Interviewer: The target is a bacterial DUF3892 domain-containing protein, or possibly one domain of it.

Its sequence is: MKATKIKMKPGCGTSNNLLEIDSIYLTGCTEDGFYKKSSVHDYVKANPKSIQVNISPYPYLIDAISTNGEKYVKSSSNNTTNDNLLNLPRE

The starting binder is an antibody Fv: VH: QVQLVQSGAEVKKPGASVKVSCKASGYTFTSYRINWMRQAPGQGLEWMGWIRPKYGSAKYADKFQGRVTFTLDTSISTAYMELSRLRSDDTAVYYCARSHSKDYSFPYWGQGTLVTVSS VL: DVVMTQSPLSLPVTLGQPASISCRSSQSVLSVGMYQLLHWYLQKPGQSPQLLIYKASSRASGVPDRFSGSGSGTDFTLKISRVEAEDVGVYYCMQAMFLPFTFGQGTKLEIK

Structure prediction before any mutation:
Amino acid sequence: MKATKIKMKPGCGTSNNLLEIDSIYLTGCTEDGFYKKSSVHDYVKANPKSIQVNISPYPYLIDAISTNGEKYVKSSSNNTTNDNLLNLPRE
Amino acid sequence: QVQLVQSGAEVKKPGASVKVSCKASGYTFTSYRINWMRQAPGQGLEWMGWIRPKYGSAKYADKFQGRVTFTLDTSISTAYMELSRLRSDDTAVYYCARSHSKDYSFPYWGQGTLVTVSS
Amino acid sequence: DVVMTQSPLSLPVTLGQPASISCRSSQSVLSVGMYQLLHWYLQKPGQSPQLLIYKASSRASGVPDRFSGSGSGTDFTLKISRVEAEDVGVYYCMQAMFLPFTFGQGTKLEIK
Repeated sequence: MKATKIKMKPGCGTSNNLLEIDSIYLTGCTEDGFYKKSSVHDYVKANPKSIQVNISPYPYLIDAISTNGEKYVKSSSNNTTNDNLLNLPRE
Repeated sequence: QVQLVQSGAEVKKPGASVKVSCKASGYTFTSYRINWMRQAPGQGLEWMGWIRPKYGSAKYADKFQGRVTFTLDTSISTAYMELSRLRSDDTAVYYCARSHSKDYSFPYWGQGTLVTVSS
Repeated sequence: DVVMTQSPLSLPVTLGQPASISCRSSQSVLSVGMYQLLHWYLQKPGQSPQLLIYKASSRASGVPDRFSGSGSGTDFTLKISRVEAEDVGVYYCMQAMFLPFTFGQGTKLEIK
């Protein structure tokens, strides 16, 4: 599957914070569409290397948990503001 | 009571086409996808694709893309599957089935239509 | 395509004894919506397939409680607690997470 778009939380449209992603658009499954980041987290945790960000170099999504226990995903182990997931087209 | 009733058995020669019908009753025809499967003699099940009666849009398994066409007549709650350029390995029982909208399970199946392709 | 592998392919069982059928997928069939998109069908001799178990563990309407399903991700099991004569046929698992939908090879259950 590929992640092709993101939807940010209300009021966060210009944010570079991964925790402010609300939903991720996935393609390559029976039902393409937006999925909540917590659902994408659980999927990637169960299926490592199953979803690539659709921006070169096409990194895999990685499951992550914030210090407050919030489930999210990233495409870099470094938790950088330059994560390719944040560079996807935004709705 | 949900029912899917298919057209009768057919015998075809290689290179011909076949059109199998699937008449639905007992539910709102436009609310559910109709799926098509086939089963060669003594073999397992193979999914061929679906059609959404609400939108008239079809999805085909890549193996059948370009040879199969799904159509509808919503006035008589009927779905059709047409397979062209028939080969002997297309000999199978063809099934229609209604899928669940959320989990894509098939709780209702037609009785099957035997299509025999022989020279 | 997702490959569905069933074991055993032939299952002779004594009446009243338990039976167990394994289904393994080449990829996880857990949906992003958190459903196990894995379904079980029985095809009795000369009949169309009938839904037994959907979403890995839910019994379809009218299916006796001697049938149960379990598993997650890539490994799934169908169990019959006490086999009856009417349970004879071919059992198929099917995944619905990826297109095309794919079926296992089938497990033929017979009374010995």

Where is the site?

Designer: It spans a target loop from G28 to E31, strand residues M1, L26 and Y35, and a mostly helical stretch from S39 to N47. Numbering is sequential along each chain. All the structures and outcomes here are computed rather than measured, so real binding may differ.

At the start, heavy W50 and Y104 and light L99 and F101 surround target T30, while the light CDR-L3 backbone hydrogen-bonds to it. Light CDR-L1 lies against the helix and strands.

Interviewer: What happens with light S28N, S31A and L99Y?

Designer: The design ranks worse than the start, which remains the incumbent. Originally, light S28 hydrogen-bonds to target N47, light S31 grazes target Y43, and light L99 rests against target T30. The mutant cannot be placed reliably, so its contacts offer no explanation.

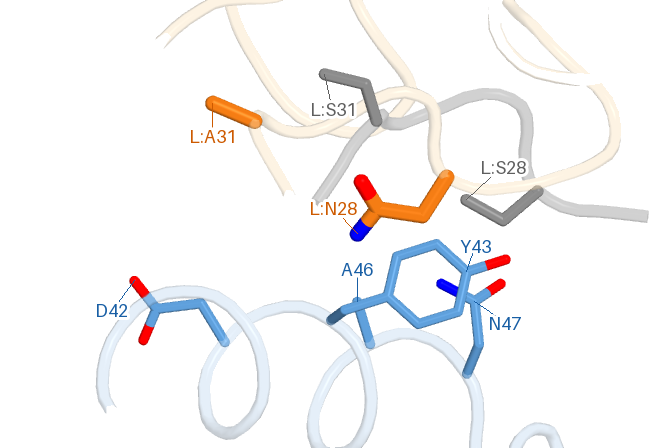
Light S28N and S31A near target D42, Y43, A46 and N47, with old side chains gray, new ones orange and target residues blue. The close-ups each come from a single predicted structure, whose polar contacts are dashed; the discussion ignores those that don't recur across predictions.

Interviewer: And heavy Y104Q with light L99H?

Designer: Predicted affinity is far lower. Heavy Y104, in CDR-H3, normally leans on target T30 and hydrogen-bonds to target E31. Making these neighbors of T30 more polar may spoil its enclosure, but there is no trustworthy arrangement to inspect.

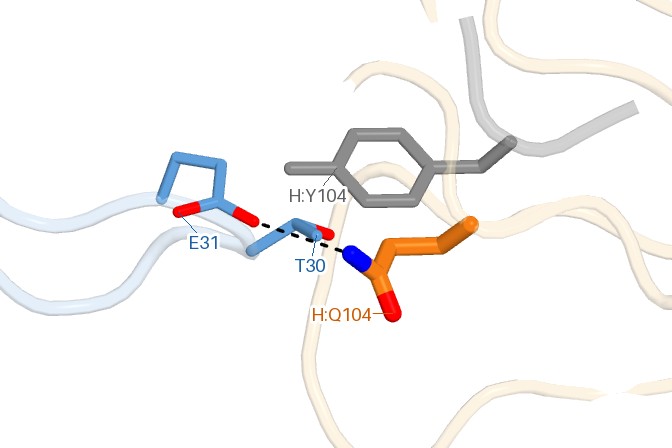
Heavy Y104Q beside target T30 and E31.

Interviewer: How about light S28T, V32A and F98S?

Designer: That is a large predicted loss, with no dependable binding geometry. Light V32 ordinarily nestles among target L26, Y35, S39, V40 and Y43, a mostly hydrophobic patch that alanine may underfill. The hydrogen bonds from light S28 and the light F98 backbone could also suffer.

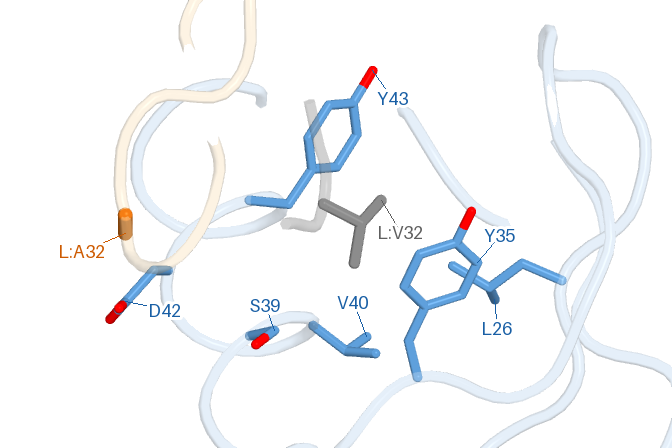
Light V32A, laid onto the earlier design's pose, among target L26, Y35, S39, V40, D42 and Y43.

Interviewer: What do light L30H, G33D and L99F do?

Designer: Predicted affinity is about unchanged, so the incumbent stays. Light H30 lies against target Y43 and hydrogen-bonds to N47, light D33 meets target Y35 more fully than glycine does, and light F99 keeps the contact with target T30. Other packing appears too, but heavy W50 leaves target T30 and light M34 leaves target D42. The changes may simply cancel.

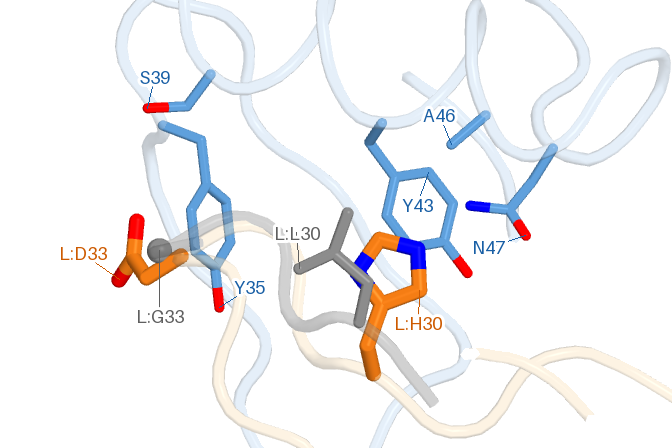
Light L30H and G33D with target Y35, S39, Y43, A46 and N47.

Interviewer: What about light M97Q alone?

Designer: It ranks better and becomes the incumbent. This CDR-L3 residue keeps its backbone hydrogen bonds with target T30 but gives up methionine's packing against target M1 and Y43, while light V32 now reaches M1. Glutamine may suit a partly exposed position, though the contacts do not clearly explain the gain.

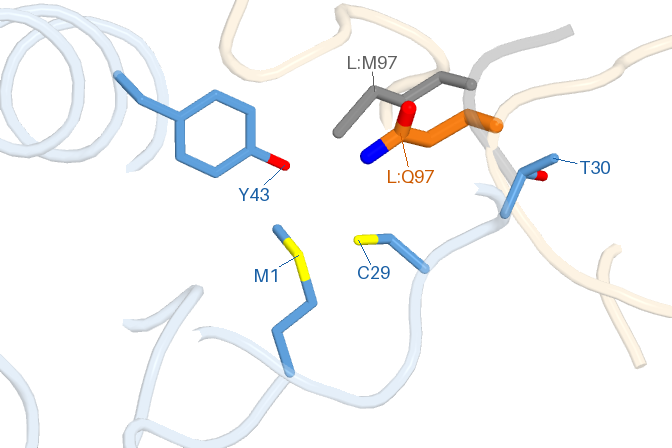
Light M97Q near target M1, C29, T30 and Y43.

Interviewer: On that background, what does heavy Y104R do?

Designer: It is predicted to destabilize the complex greatly, leaving the binder's placement uncertain. Arginine could in principle pair with target E31, but its flexible, charged side chain is probably a poor substitute for a flat ring against target T30.

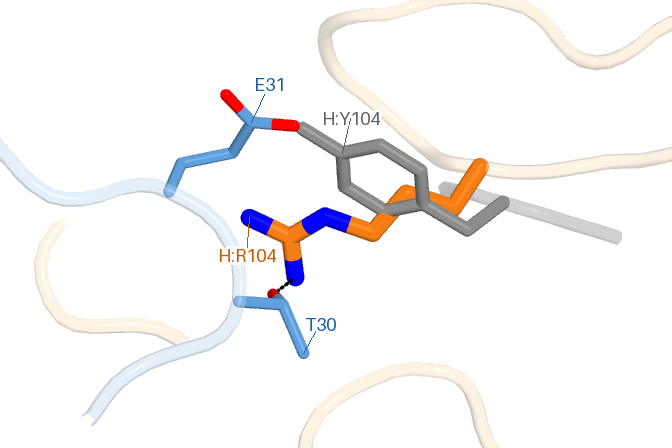
Heavy Y104R next to target T30 and E31.

Interviewer: And light L30M with V32P?

Designer: Predicted affinity is higher, and both mutations carry forward with light Q97. Light M30 keeps leucine's contact with target Y43, adds a backbone hydrogen bond to it, and reaches target A46. Light P32 holds target M1, L26 and Y35 but releases S39 and Y43, while light M34 gains contact with Y43. Proline may stiffen CDR-L1 in a useful shape, although neither mutation can take the credit alone.

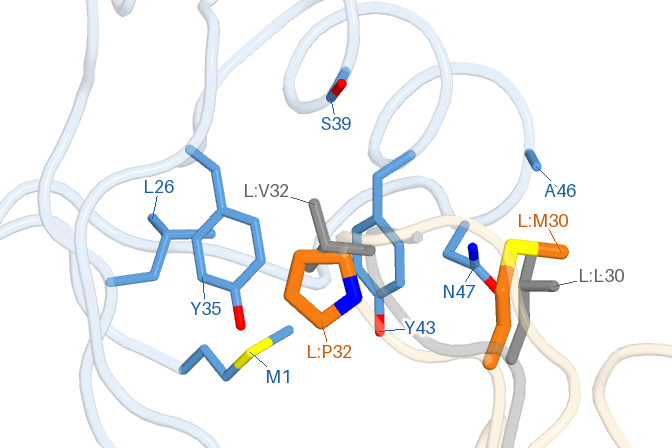
Light V32P and L30M with target M1, L26, Y35, S39, Y43, A46 and N47.

Interviewer: How do light M34D and F101I fare?

Designer: They rank far worse, with no reliable model of the complex. Light M34 lies against target D42 and Y43, so aspartate there could bring like charges together. Isoleucine at light 101 also removes a ring from beside target T30. Either could be responsible.

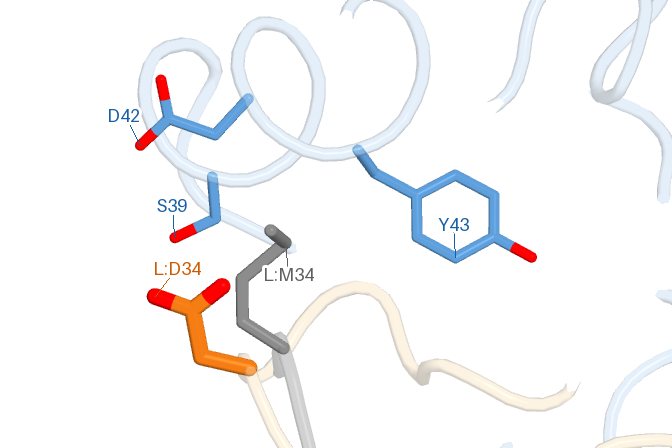
Light M34D near target S39, D42 and Y43.

Interviewer: What comes of light S28W, M34I and F98K?

Designer: A large predicted loss. Tryptophan is much bulkier than the serine that bonds to target N47, and branched isoleucine may fit the target helix differently from methionine. Light F98 bonds to target T30 through its backbone, which lysine could disturb indirectly. With the mutant's position unresolved, these remain guesses.

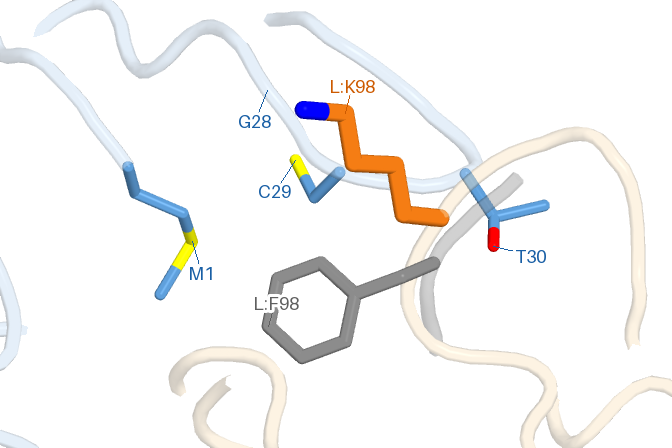
Light F98K alongside target M1, G28, C29 and T30.

Interviewer: What about light F101S by itself?

Designer: Predicted affinity is much lower. Serine makes no lasting contact where phenylalanine presses against target T30. Heavy W50 also loses T30, as does the backbone hydrogen bond from light F98, and new packing between heavy Y104 and target E31 does not compensate. The ring therefore seems to support the whole pocket around T30.

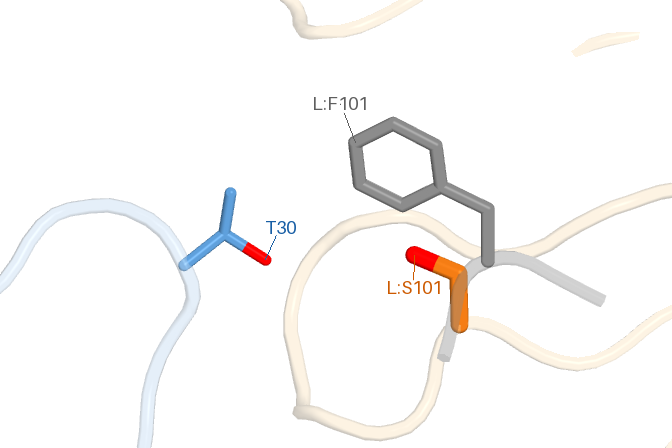
Light F101S beside target T30.

Interviewer: And light M34K together with L99H?

Designer: This design ranks worse. Light K34 forms a salt bridge with target D42 but loses Y43, while light H99 still touches target T30. Elsewhere, heavy W50 and the light F98 backbone let go of T30, and light M30 loses target A46. The new charge pair apparently cannot pay for the looser fit.

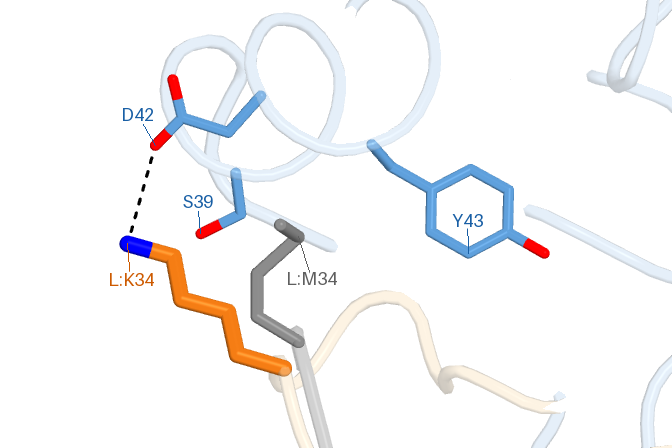
Light M34K with target S39, D42 and Y43.

Interviewer: What is the effect of heavy Y104I with light S28Y and S31D?

Designer: Together they are predicted to destabilize the complex severely. They remove the tyrosine that contacts target T30 and E31, replace the serine that bonds to target N47, and put a charge near target Y43. No convincing arrangement emerges, so the blame cannot be divided.

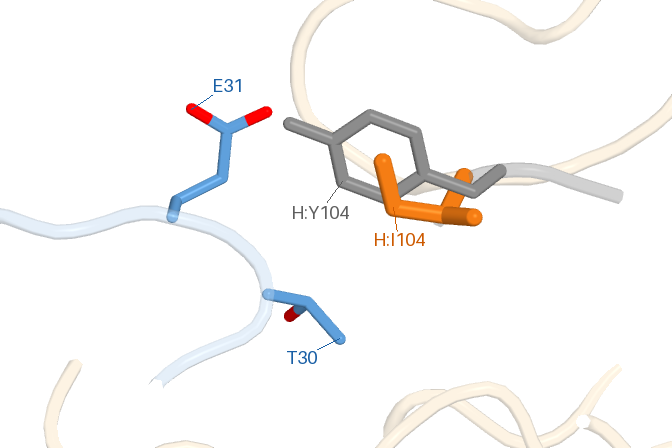
Heavy Y104I near target T30 and E31.

Interviewer: How do light M30Q and P32I compare?

Designer: They rank about level with the incumbent and are not kept. Light Q30 retains the backbone hydrogen bond to target Y43, trading its packing against Y43 and A46 for a hydrogen bond to target N47. Light I32 covers proline's patch plus target S39 and Y43. This part of CDR-L1 appears to accept more than one solution.

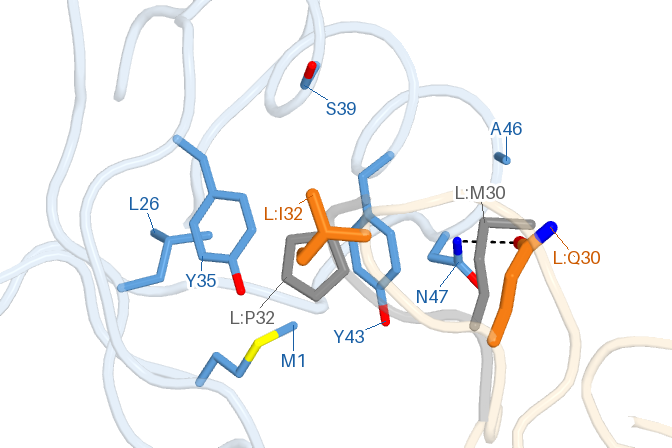
Light P32I and M30Q among target M1, L26, Y35, S39, Y43, A46 and N47.

Interviewer: And heavy Y104G?

Designer: It ranks far worse, and the complex cannot be modelled with confidence. Glycine leaves no side chain to cover target T30 or reach E31, and it may also make CDR-H3 floppier.

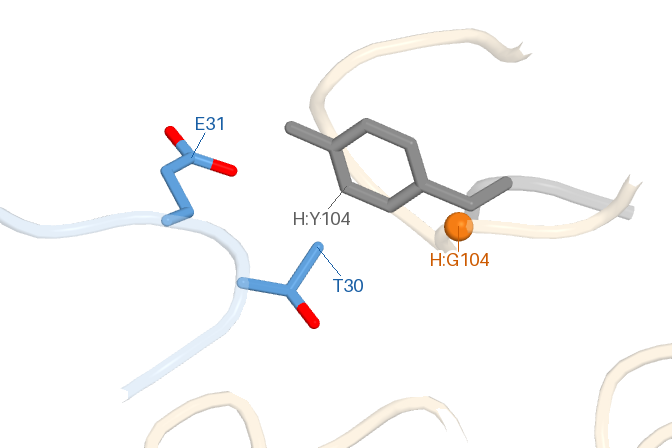
Heavy Y104G alongside target T30 and E31.

Interviewer: What about light M30Y, Q97I and F101Q?

Designer: The predicted loss is large, and the new contacts cannot be read reliably. Removing the light F101 ring from target T30 is a plausible cause, given the serine result. Extra bulk beside target Y43, or branching next to the hydrogen-bonded backbone of light 97, might contribute too.

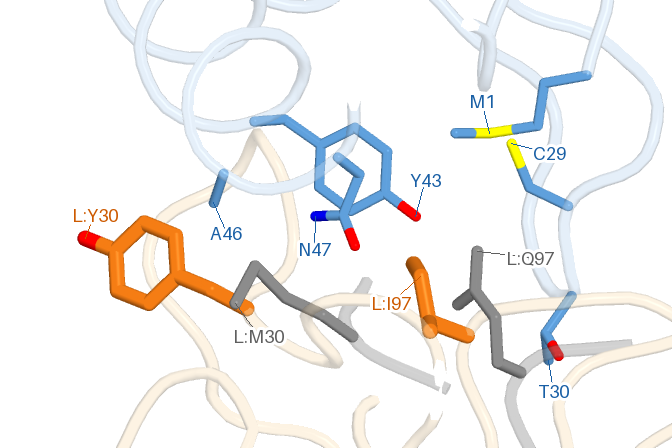
Light Q97I and M30Y with target M1, C29, T30, Y43, A46 and N47.

Interviewer: What happens with heavy Y104F plus light G33I and M34G?

Designer: That brings a predicted gain and a new incumbent. Heavy F104 loses tyrosine's hydrogen bond but lies against both target T30 and E31. Light I33 settles against target Y35, which glycine only brushes, and light G34 gives up methionine's contacts with target D42 and Y43. No mutation is isolated here. Still, designs with glutamine, arginine, isoleucine or glycine at heavy 104 all rank far worse, suggesting that the ring matters more than its hydroxyl.

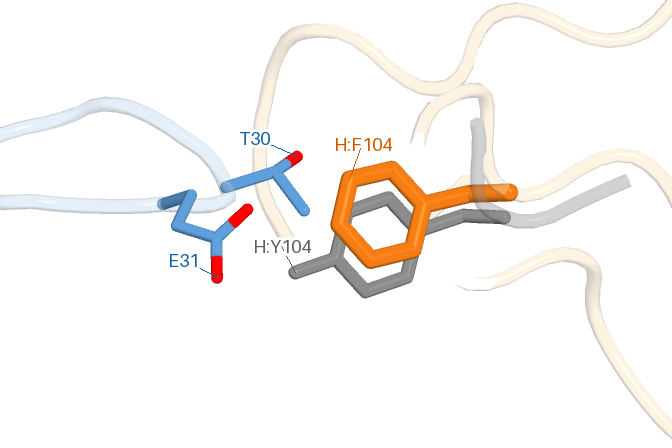
Heavy Y104F beside target T30 and E31.

Interviewer: Which design is best overall?

Designer: That one, which ranks far better than the start and has a confidently predicted interface. It carries heavy Y104F and light L30M, V32P, G33I, M34G and M97Q.

Its sequence is: VH: QVQLVQSGAEVKKPGASVKVSCKASGYTFTSYRINWMRQAPGQGLEWMGWIRPKYGSAKYADKFQGRVTFTLDTSISTAYMELSRLRSDDTAVYYCARSHSKDFSFPYWGQGTLVTVSS VL: DVVMTQSPLSLPVTLGQPASISCRSSQSVMSPIGYQLLHWYLQKPGQSPQLLIYKASSRASGVPDRFSGSGSGTDFTLKISRVEAEDVGVYYCMQAQFLPFTFGQGTKLEIK

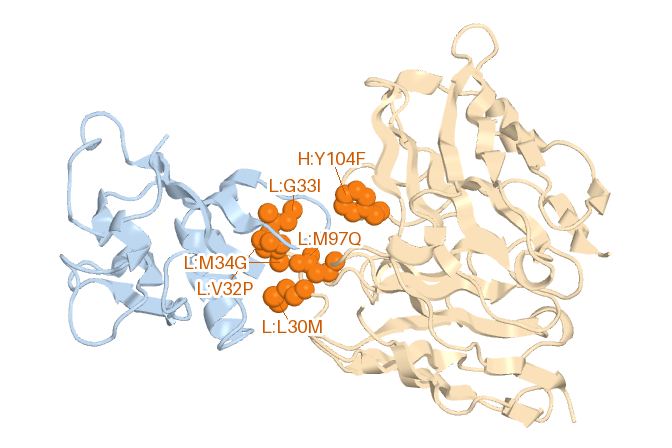
The whole final complex, with the target pale blue, the binder pale orange and side chains that differ from the start as orange spheres.

Interviewer: So what does this target want from a binder?

Designer: The predictions favor a snug, largely aromatic pocket around target T30, built from heavy W50, phenylalanine or tyrosine at heavy 104, and light L99 and F101. Single mutations make the case strongest for the rings at heavy 104 and light 101. The backbone of light 96 to 98 supplies hydrogen bonds to that threonine, with glutamine preferred over methionine at light 97.

In CDR-L1 they favor mostly nonpolar coverage: light M30 against target Y43 and A46, light P32 against target M1, L26 and Y35, and light I33 against Y35. Light Q30 paired with I32 does about as well as M30 with P32. Light S28 keeps its hydrogen bond to target N47, although its replacements only appear alongside other mutations.

The predictions argue against stripping the rings from around target T30, and against choosing charged residues merely because target E31 or D42 is nearby. An added contact appears to be worth little if that central pocket loosens.